Client: The target is a Coenzyme Q-binding protein COQ10 START domain-containing protein from Alphaproteobacteria, possibly just one domain of it.

Target sequence: MAEYHFNKVLPYSLEVLFNIIKDVDHYNEFLPGIEASETYDHEDAHFTGKLTIAYKALKQTYQSRVIFKKEAHSAYVRSTAIDGPFHHLKSYWDLNSIGGDQQSCEVNLTLNFDFKNILIKKLLTPYLDKGAHSMIDAFEQRAFELTQRNTICL

Starting minibinder: VKESDLEEYSYRMNGLAEIYERDGENSPAARRAIAQLKAFTAGFPEEERAELFRYAVQKMLNQ

A model of the two together, with the target as the first chain:
């Protein structure tokens, strides 16, 4: 079993970050290793996501149940795989606004996964470790691009 | 790479997974299985060894 915890304060509002994290349909545009992404079965507080992960010509497609909630000063987006080669795969985001103007946000991410096949676990966990560490950087870069893109011209 | 080579390598990789479950990755059986796997692939160029590996791993991911 592998478990990763990330905590970072980012200079973006809770709403900006929540919307980026919830926007699973566009994960393939900015997350390294996501070759395809789509969502369906949308309801008020949940949807199903479908992701294709690719690494060195290996591919795996799996579906997740995504639940989410946004309140005035906190939010969460939580994904749990419902199929694929995992005993479990969980991605839990918790966001908390910081400051009186709410222009900064504390971001907590917990990633937890375990492969069904013990040899697969041994072979692939180091590559997923690298991918996990790069994931929050990619979300930060996406937030920068979406808030600055119209003012960065040369 | 021939289909028979892909299937044989995949069979041996599945056997290794079973040995890891049964005896652990540091067991004498696991070391022997790894050595036999390396001997099987010794006659293949690096590009083909990579193809064998990708095929077997992908098959295990798909169950």

How does this 63-residue design sit?

Consultant: All structures and binding effects here are computed, not measured. On the binder's first helix, Met13, Leu16, Ala17 and Tyr20 surround target Leu119, with Tyr20 also reaching Ile118. Binder Glu25, in a loop, forms a salt bridge with target Lys122.

On the binder's third helix, Phe53 meets target Leu123, while Val57, Met60 and Leu61 gather around target Ile120 and nearby hydrophobic residues. Binder Gln58 hydrogen-bonds to the backbone of target Lys59, in a strand.

Client: What does tyrosine 20 to valine do in the binder?

Consultant: That mutant is predicted to bind worse than the start. Valine keeps target Ile118 and picks up Lys122, but gives up Leu119, as does binder Met13. Contacts shift along the third helix too. A short, branched side chain probably covers Leu119 less well than a ring.

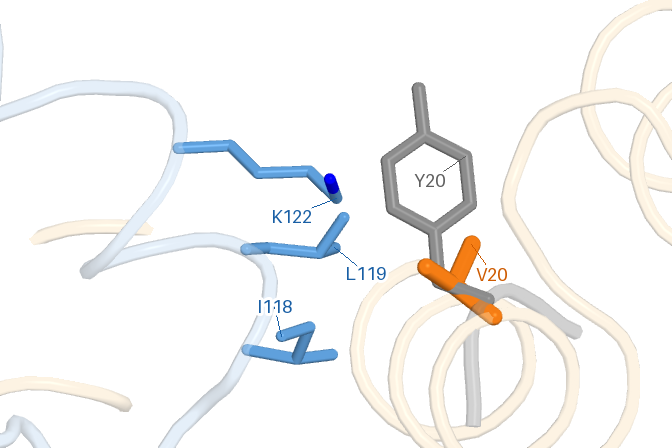
Tyrosine 20 (gray) to valine (orange), with target Ile118, Leu119 and Lys122 in blue. Dashes in these pictures mark polar contacts in a single prediction; a bond that most other predictions lack is treated as absent in the text.

Client: And alanine 17 to phenylalanine?

Consultant: Predicted binding is far weaker. Alanine's methyl group rests against target Leu119, and with phenylalanine the binder cannot be placed reliably. The likely reason is too little room for a ring.

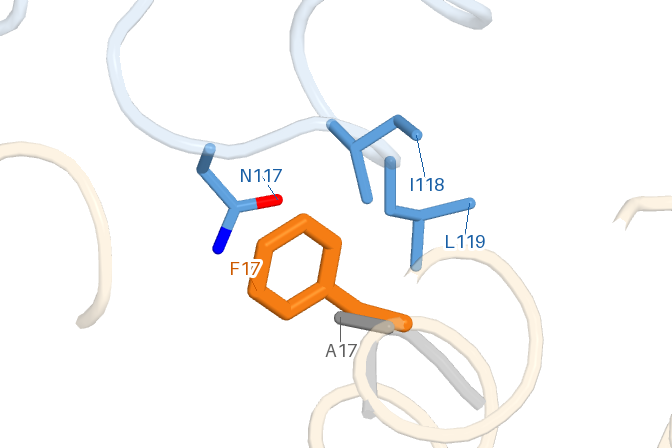
Alanine 17 to phenylalanine, laid onto the earlier pose beside target Asn117, Ile118 and Leu119.

Client: What about leucine 61 to proline, on the third helix?

Consultant: It is predicted to be very damaging. Leucine nestles among target Pro85, Ile120 and Leu124, whereas the mutant has no dependable placement. Proline is shorter and lacks the backbone amide hydrogen a helix uses, so both packing and helix may suffer.

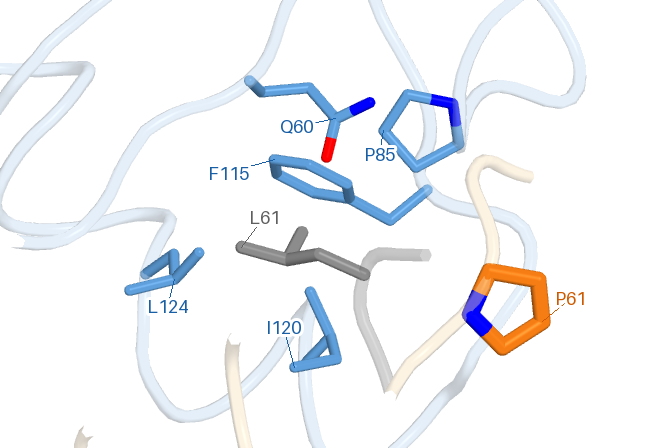
Leucine 61 to proline, laid onto the earlier pose near target Pro85, Ile120 and Leu124.

Client: Glutamine 58 to glutamate, together with asparagine 62 to proline?

Consultant: The pair scores far below the start. Gln58 bonds to the backbone of target Lys59, and Asn62 only grazes target Gln60; how the mutant sits is uncertain. Glutamate cannot donate a hydrogen bond as glutamine can, and proline may disturb the helix end, but their effects cannot be separated.

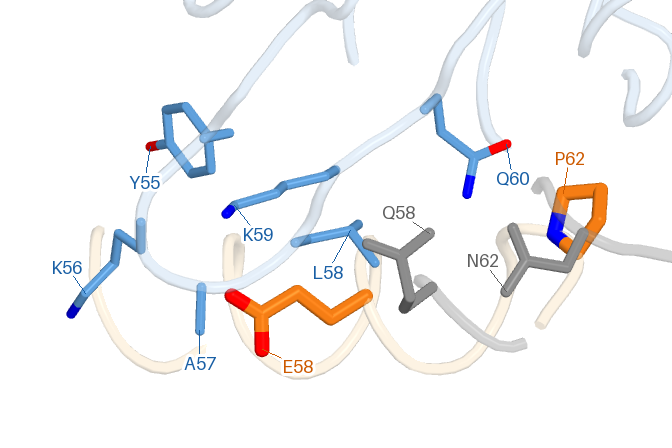
Glutamine 58 to glutamate and asparagine 62 to proline, with target Leu58, Lys59 and Gln60.

Client: How about glutamate 21 to lysine with glutamine 58 to asparagine?

Consultant: This is expected to be a much weaker binder, and no convincing complex emerges. Asparagine may be too short to reach the backbone of target Lys59. However, the charge also reverses at binder position 21, which skims target Ile118 in the start, so either substitution could be responsible.

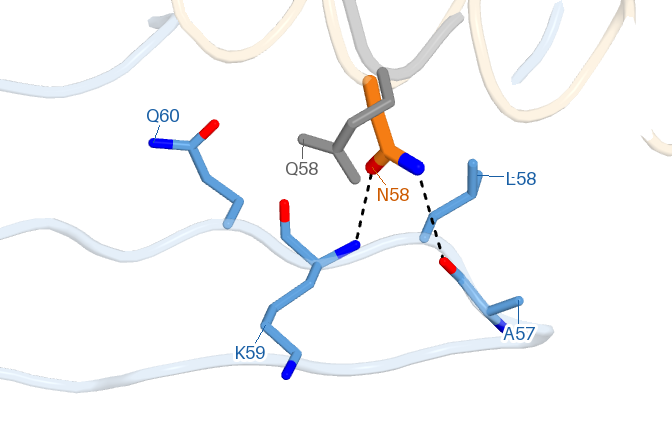
Glutamine 58 to asparagine, with target Ala57, Leu58, Lys59 and Gln60.

Client: What happens with methionine 60 to valine?

Consultant: It is predicted to bind far worse. Methionine lies across target Leu119 and Ile120, and valine leaves the binder's position unresolved. Valine branches right beside the backbone, reaches less far and suits helices less, any of which could matter.

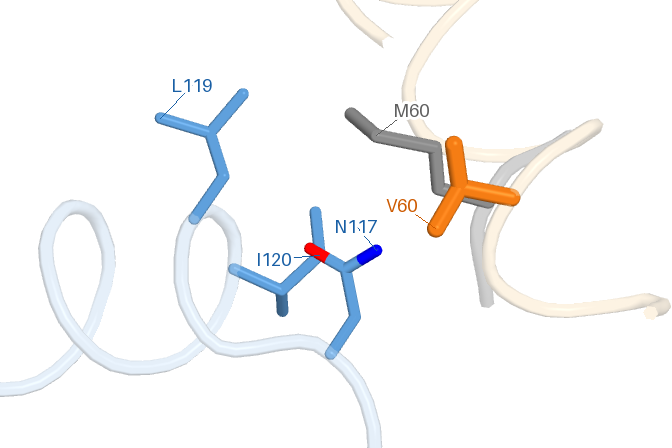
Methionine 60 to valine, with target Asn117, Leu119 and Ile120.

Client: And methionine 60 to tyrosine?

Consultant: Predicted binding is again far weaker, with no trustworthy arrangement. A rigid ring with a polar tip may not fit where flexible methionine meets target Leu119 and Ile120. Together with valine, this suggests a site selective about shape.

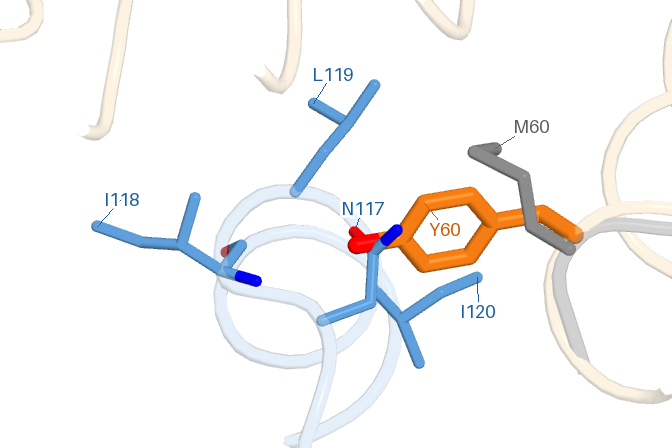
Methionine 60 to tyrosine, laid onto the earlier pose by target Leu119 and Ile120.

Client: What does glutamate 21 to methionine give?

Consultant: It scores below the start. Both side chains only brush target Ile118, so the contacts do not explain the loss.

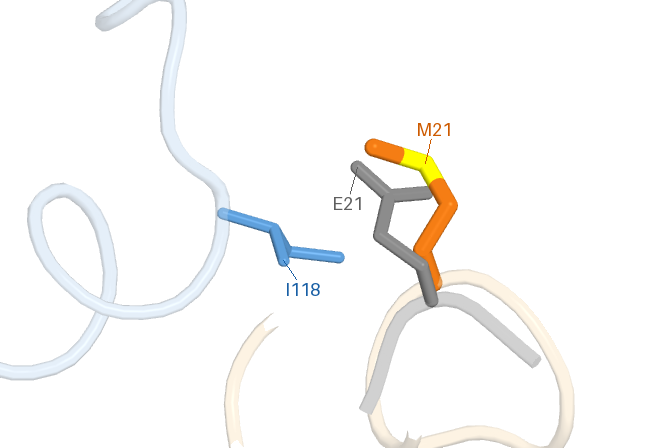
Glutamate 21 to methionine, with target Ile118.

Client: Leucine 16 to phenylalanine, plus glutamate 21 to isoleucine?

Consultant: The combination is predicted to be very damaging. In the start, Leu16 leans on target Leu119 and Glu21 sits at the rim near target Ile118. The mutant cannot be positioned with confidence, leaving the cause open.

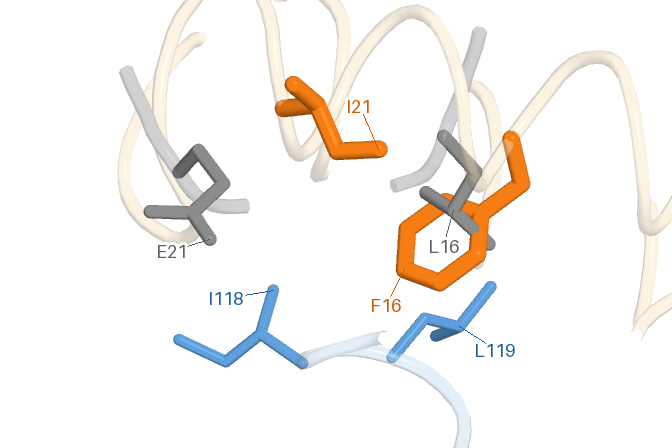
Leucine 16 to phenylalanine and glutamate 21 to isoleucine, with target Ile118 and Leu119.

Client: What about alanine 17 to serine?

Consultant: It is predicted to bind better and becomes the running best, so Ser17 carries forward. Serine keeps alanine's contact with target Leu119 and adds a hydrogen bond to target Asn117, in a loop. It seems small enough to fit where phenylalanine does not, while offering a hydroxyl to a polar neighbor.

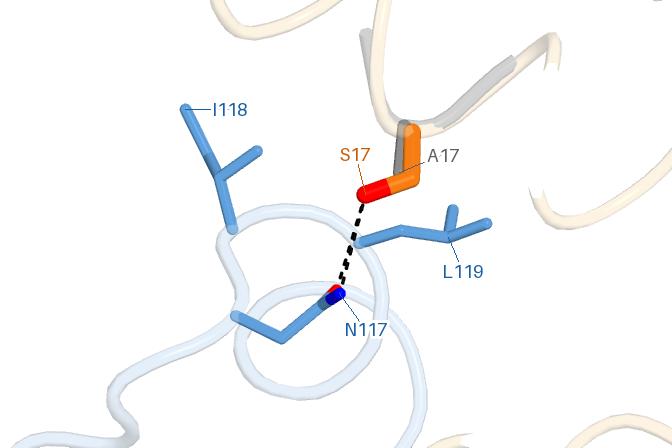
Alanine 17 to serine, with target Asn117, Ile118 and Leu119.

Client: On that design, how does leucine 61 to histidine fare?

Consultant: It scores far below the running best. Leucine's fit against target Pro85, Ile120 and Leu124 gives way to an uncertain placement. A flat, polar ring is probably a poor match for this hydrophobic patch.

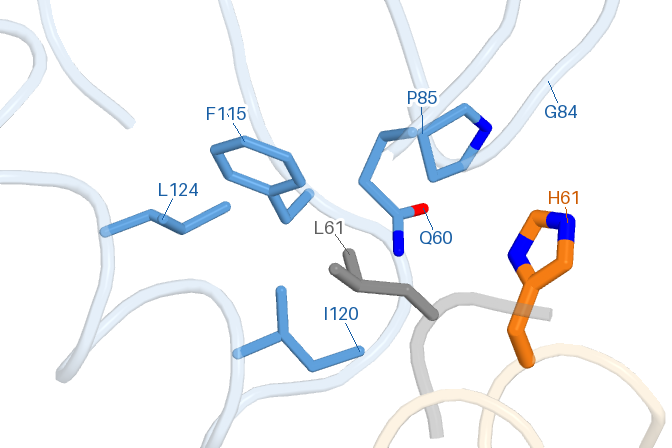
Leucine 61 to histidine, with target Pro85, Phe115, Ile120 and Leu124.

Client: And arginine 54 to tyrosine with methionine 60 to leucine?

Consultant: Predicted binding is stronger, and both join Ser17 in the running best. On the third helix, Arg54 scarcely meets target Lys56, Ala57 and Leu58, whereas tyrosine lies against that whole stretch, where a loop enters a strand. Leu60 keeps target Ile120 but loses Leu119. Target Gln60 also gains packing from binder Leu61 and a hydrogen bond from binder Asn62. This mutant alone cannot divide the credit.

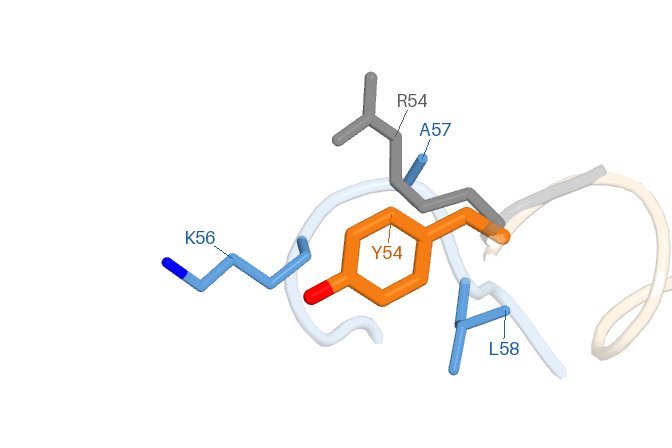
Arginine 54 to tyrosine, with target Lys56, Ala57 and Leu58.

Client: What about leucine 61 to glutamine with asparagine 62 to histidine?

Consultant: That is expected to be a far weaker binder. Leu61 now sits among target Gln60, Pro85, Phe115, Ile120 and Leu124, and Asn62 bonds to Gln60; the mutant yields no reliable complex. Lost hydrophobic packing would fit the other substitutions at 61, though histidine may contribute.

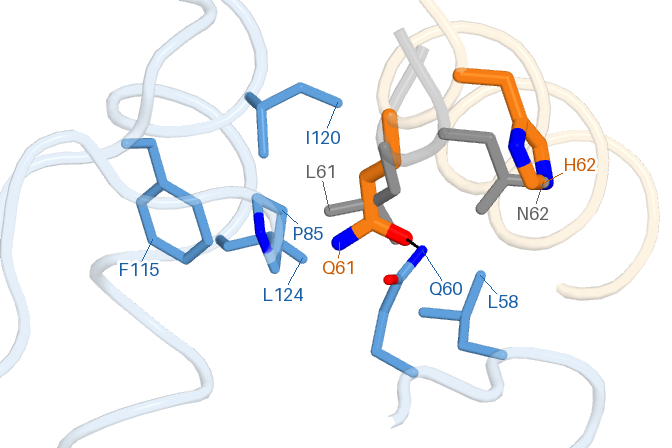
Leucine 61 to glutamine and asparagine 62 to histidine, with target Gln60, Pro85, Phe115 and Ile120.

Client: Leucine 16 to tyrosine with glutamate 21 to tryptophan?

Consultant: The mutant is predicted to bind worse. Tyr16 preserves leucine's contact with target Leu119. Trp21 settles against target Ile118, which glutamate hardly reaches, and binder Tyr20 joins it there. These contacts do not account for the decline, but they show that added packing need not help.

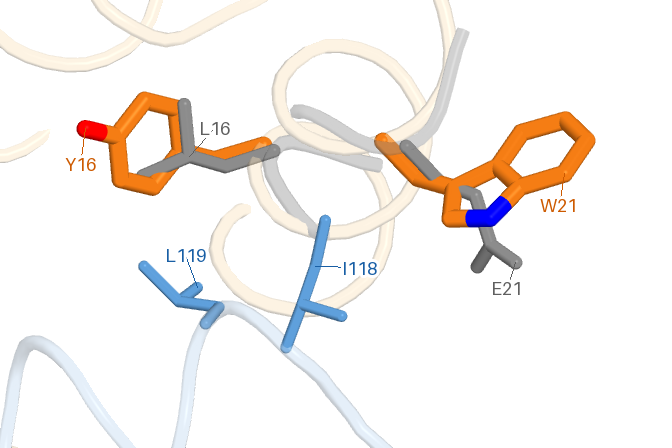
Leucine 16 to tyrosine and glutamate 21 to tryptophan, with target Ile118 and Leu119.

Client: How does tyrosine 20 to phenylalanine compare?

Consultant: It is predicted to be tolerated, scoring about level with the running best, which keeps Tyr20. In this background either ring contacts target Leu119 and Lys122, and in the mutant binder Leu60 also reaches Leu119. Given the valine result, the ring appears to matter more than its hydroxyl.

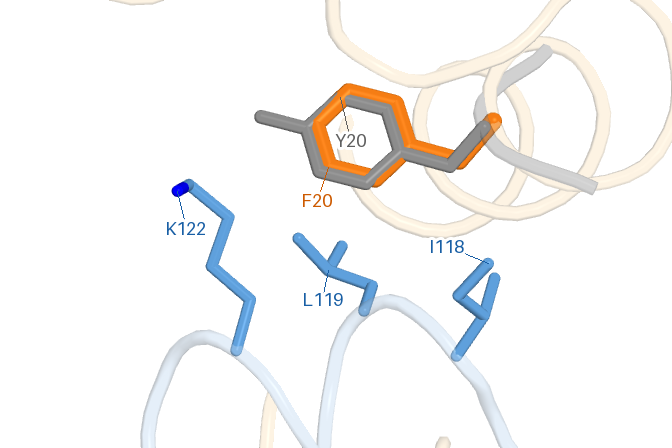
Tyrosine 20 to phenylalanine, with target Ile118, Leu119 and Lys122.

Client: And tyrosine 54 to arginine, the starting residue?

Consultant: Predicted binding is weaker. Arginine holds target Ala57 but loses tyrosine's packing against Lys56 and Leu58. Because binder Leu60 stays, this isolates a benefit from Tyr54, plausibly its broad ring face. The separate effect of Leu60 remains unknown.

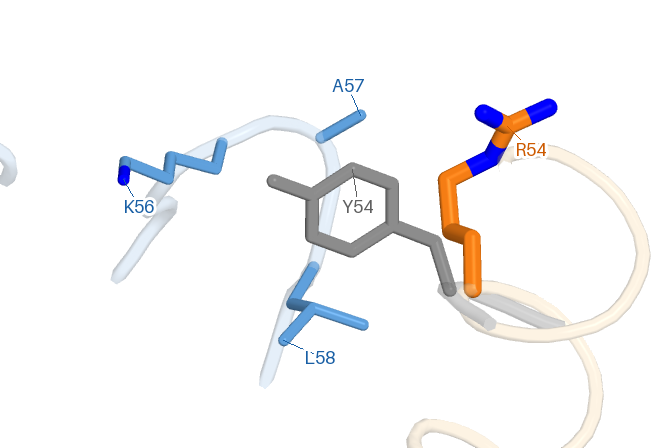
Tyrosine 54 to arginine, with target Lys56, Ala57 and Leu58.

Client: What about phenylalanine 53 to leucine with tyrosine 54 to isoleucine?

Consultant: It scores below the running best. Leu53 hardly reaches target Leu123, where phenylalanine rests, while Ile54 still spans target Lys56 to Leu58. Binder Tyr20 and Leu60 gain target Ile118 and Leu119, respectively. Looser packing at Leu123 could explain the drop, but so could losing the ring at 54.

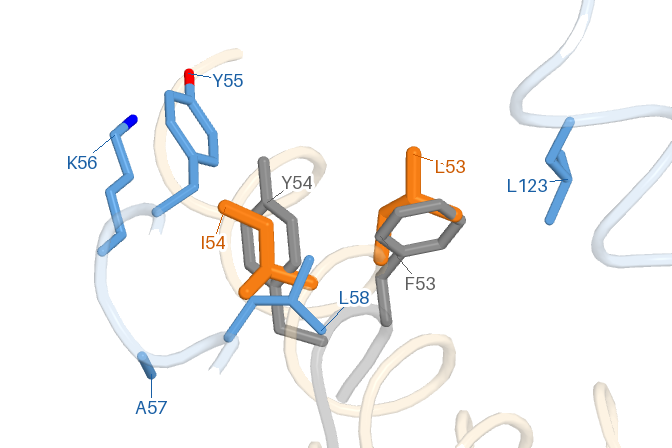
Phenylalanine 53 to leucine and tyrosine 54 to isoleucine, with target Lys56, Ala57, Leu58 and Leu123.

Client: Which design comes out best overall?

Consultant: The one carrying alanine 17 to serine, arginine 54 to tyrosine and methionine 60 to leucine. It is predicted to bind far better than the start, with a confidently modelled interface.

Final sequence: VKESDLEEYSYRMNGLSEIYERDGENSPAARRAIAQLKAFTAGFPEEERAELFYYAVQKLLNQ

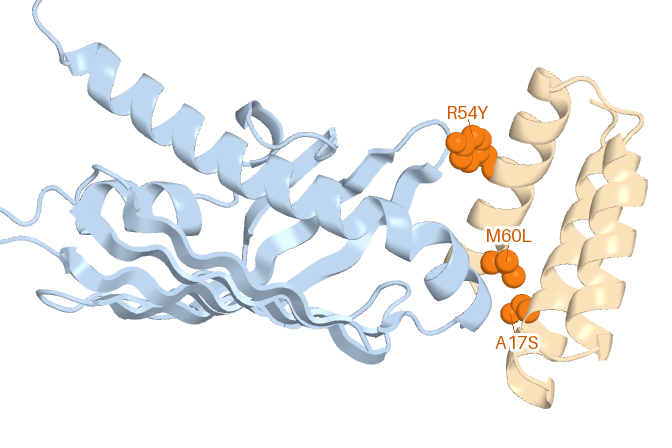
The whole final complex, with the target pale blue, the binder pale orange and side chains that differ from the start as orange spheres.

Client: So what does this target want from a binder?

Consultant: The predictions favor close hydrophobic packing over target Leu119, Ile120, Leu123 and Leu124, with polar bonds around it. On the binder's first helix, that means Met13, Leu16 and an aromatic ring at 20 around target Leu119, plus a small hydrogen-bonding serine at 17 for target Asn117. Binder Glu25 pairs with target Lys122, though no mutant tests it.

On the third helix, they favor Phe53 against target Leu123, Tyr54 along target Lys56 to Leu58, and Val57, leucine or methionine at 60, and Leu61 around target Ile120. Binder Gln58 and Asn62 supply hydrogen bonds to the target strand.

They disfavor a bulky ring at 17, valine at 20, methionine at 21, arginine at 54, valine or tyrosine at 60, and proline or polar side chains at 61. Keeping Leu16, Phe53, Gln58 and Asn62 also looks prudent, although that evidence comes only from paired substitutions.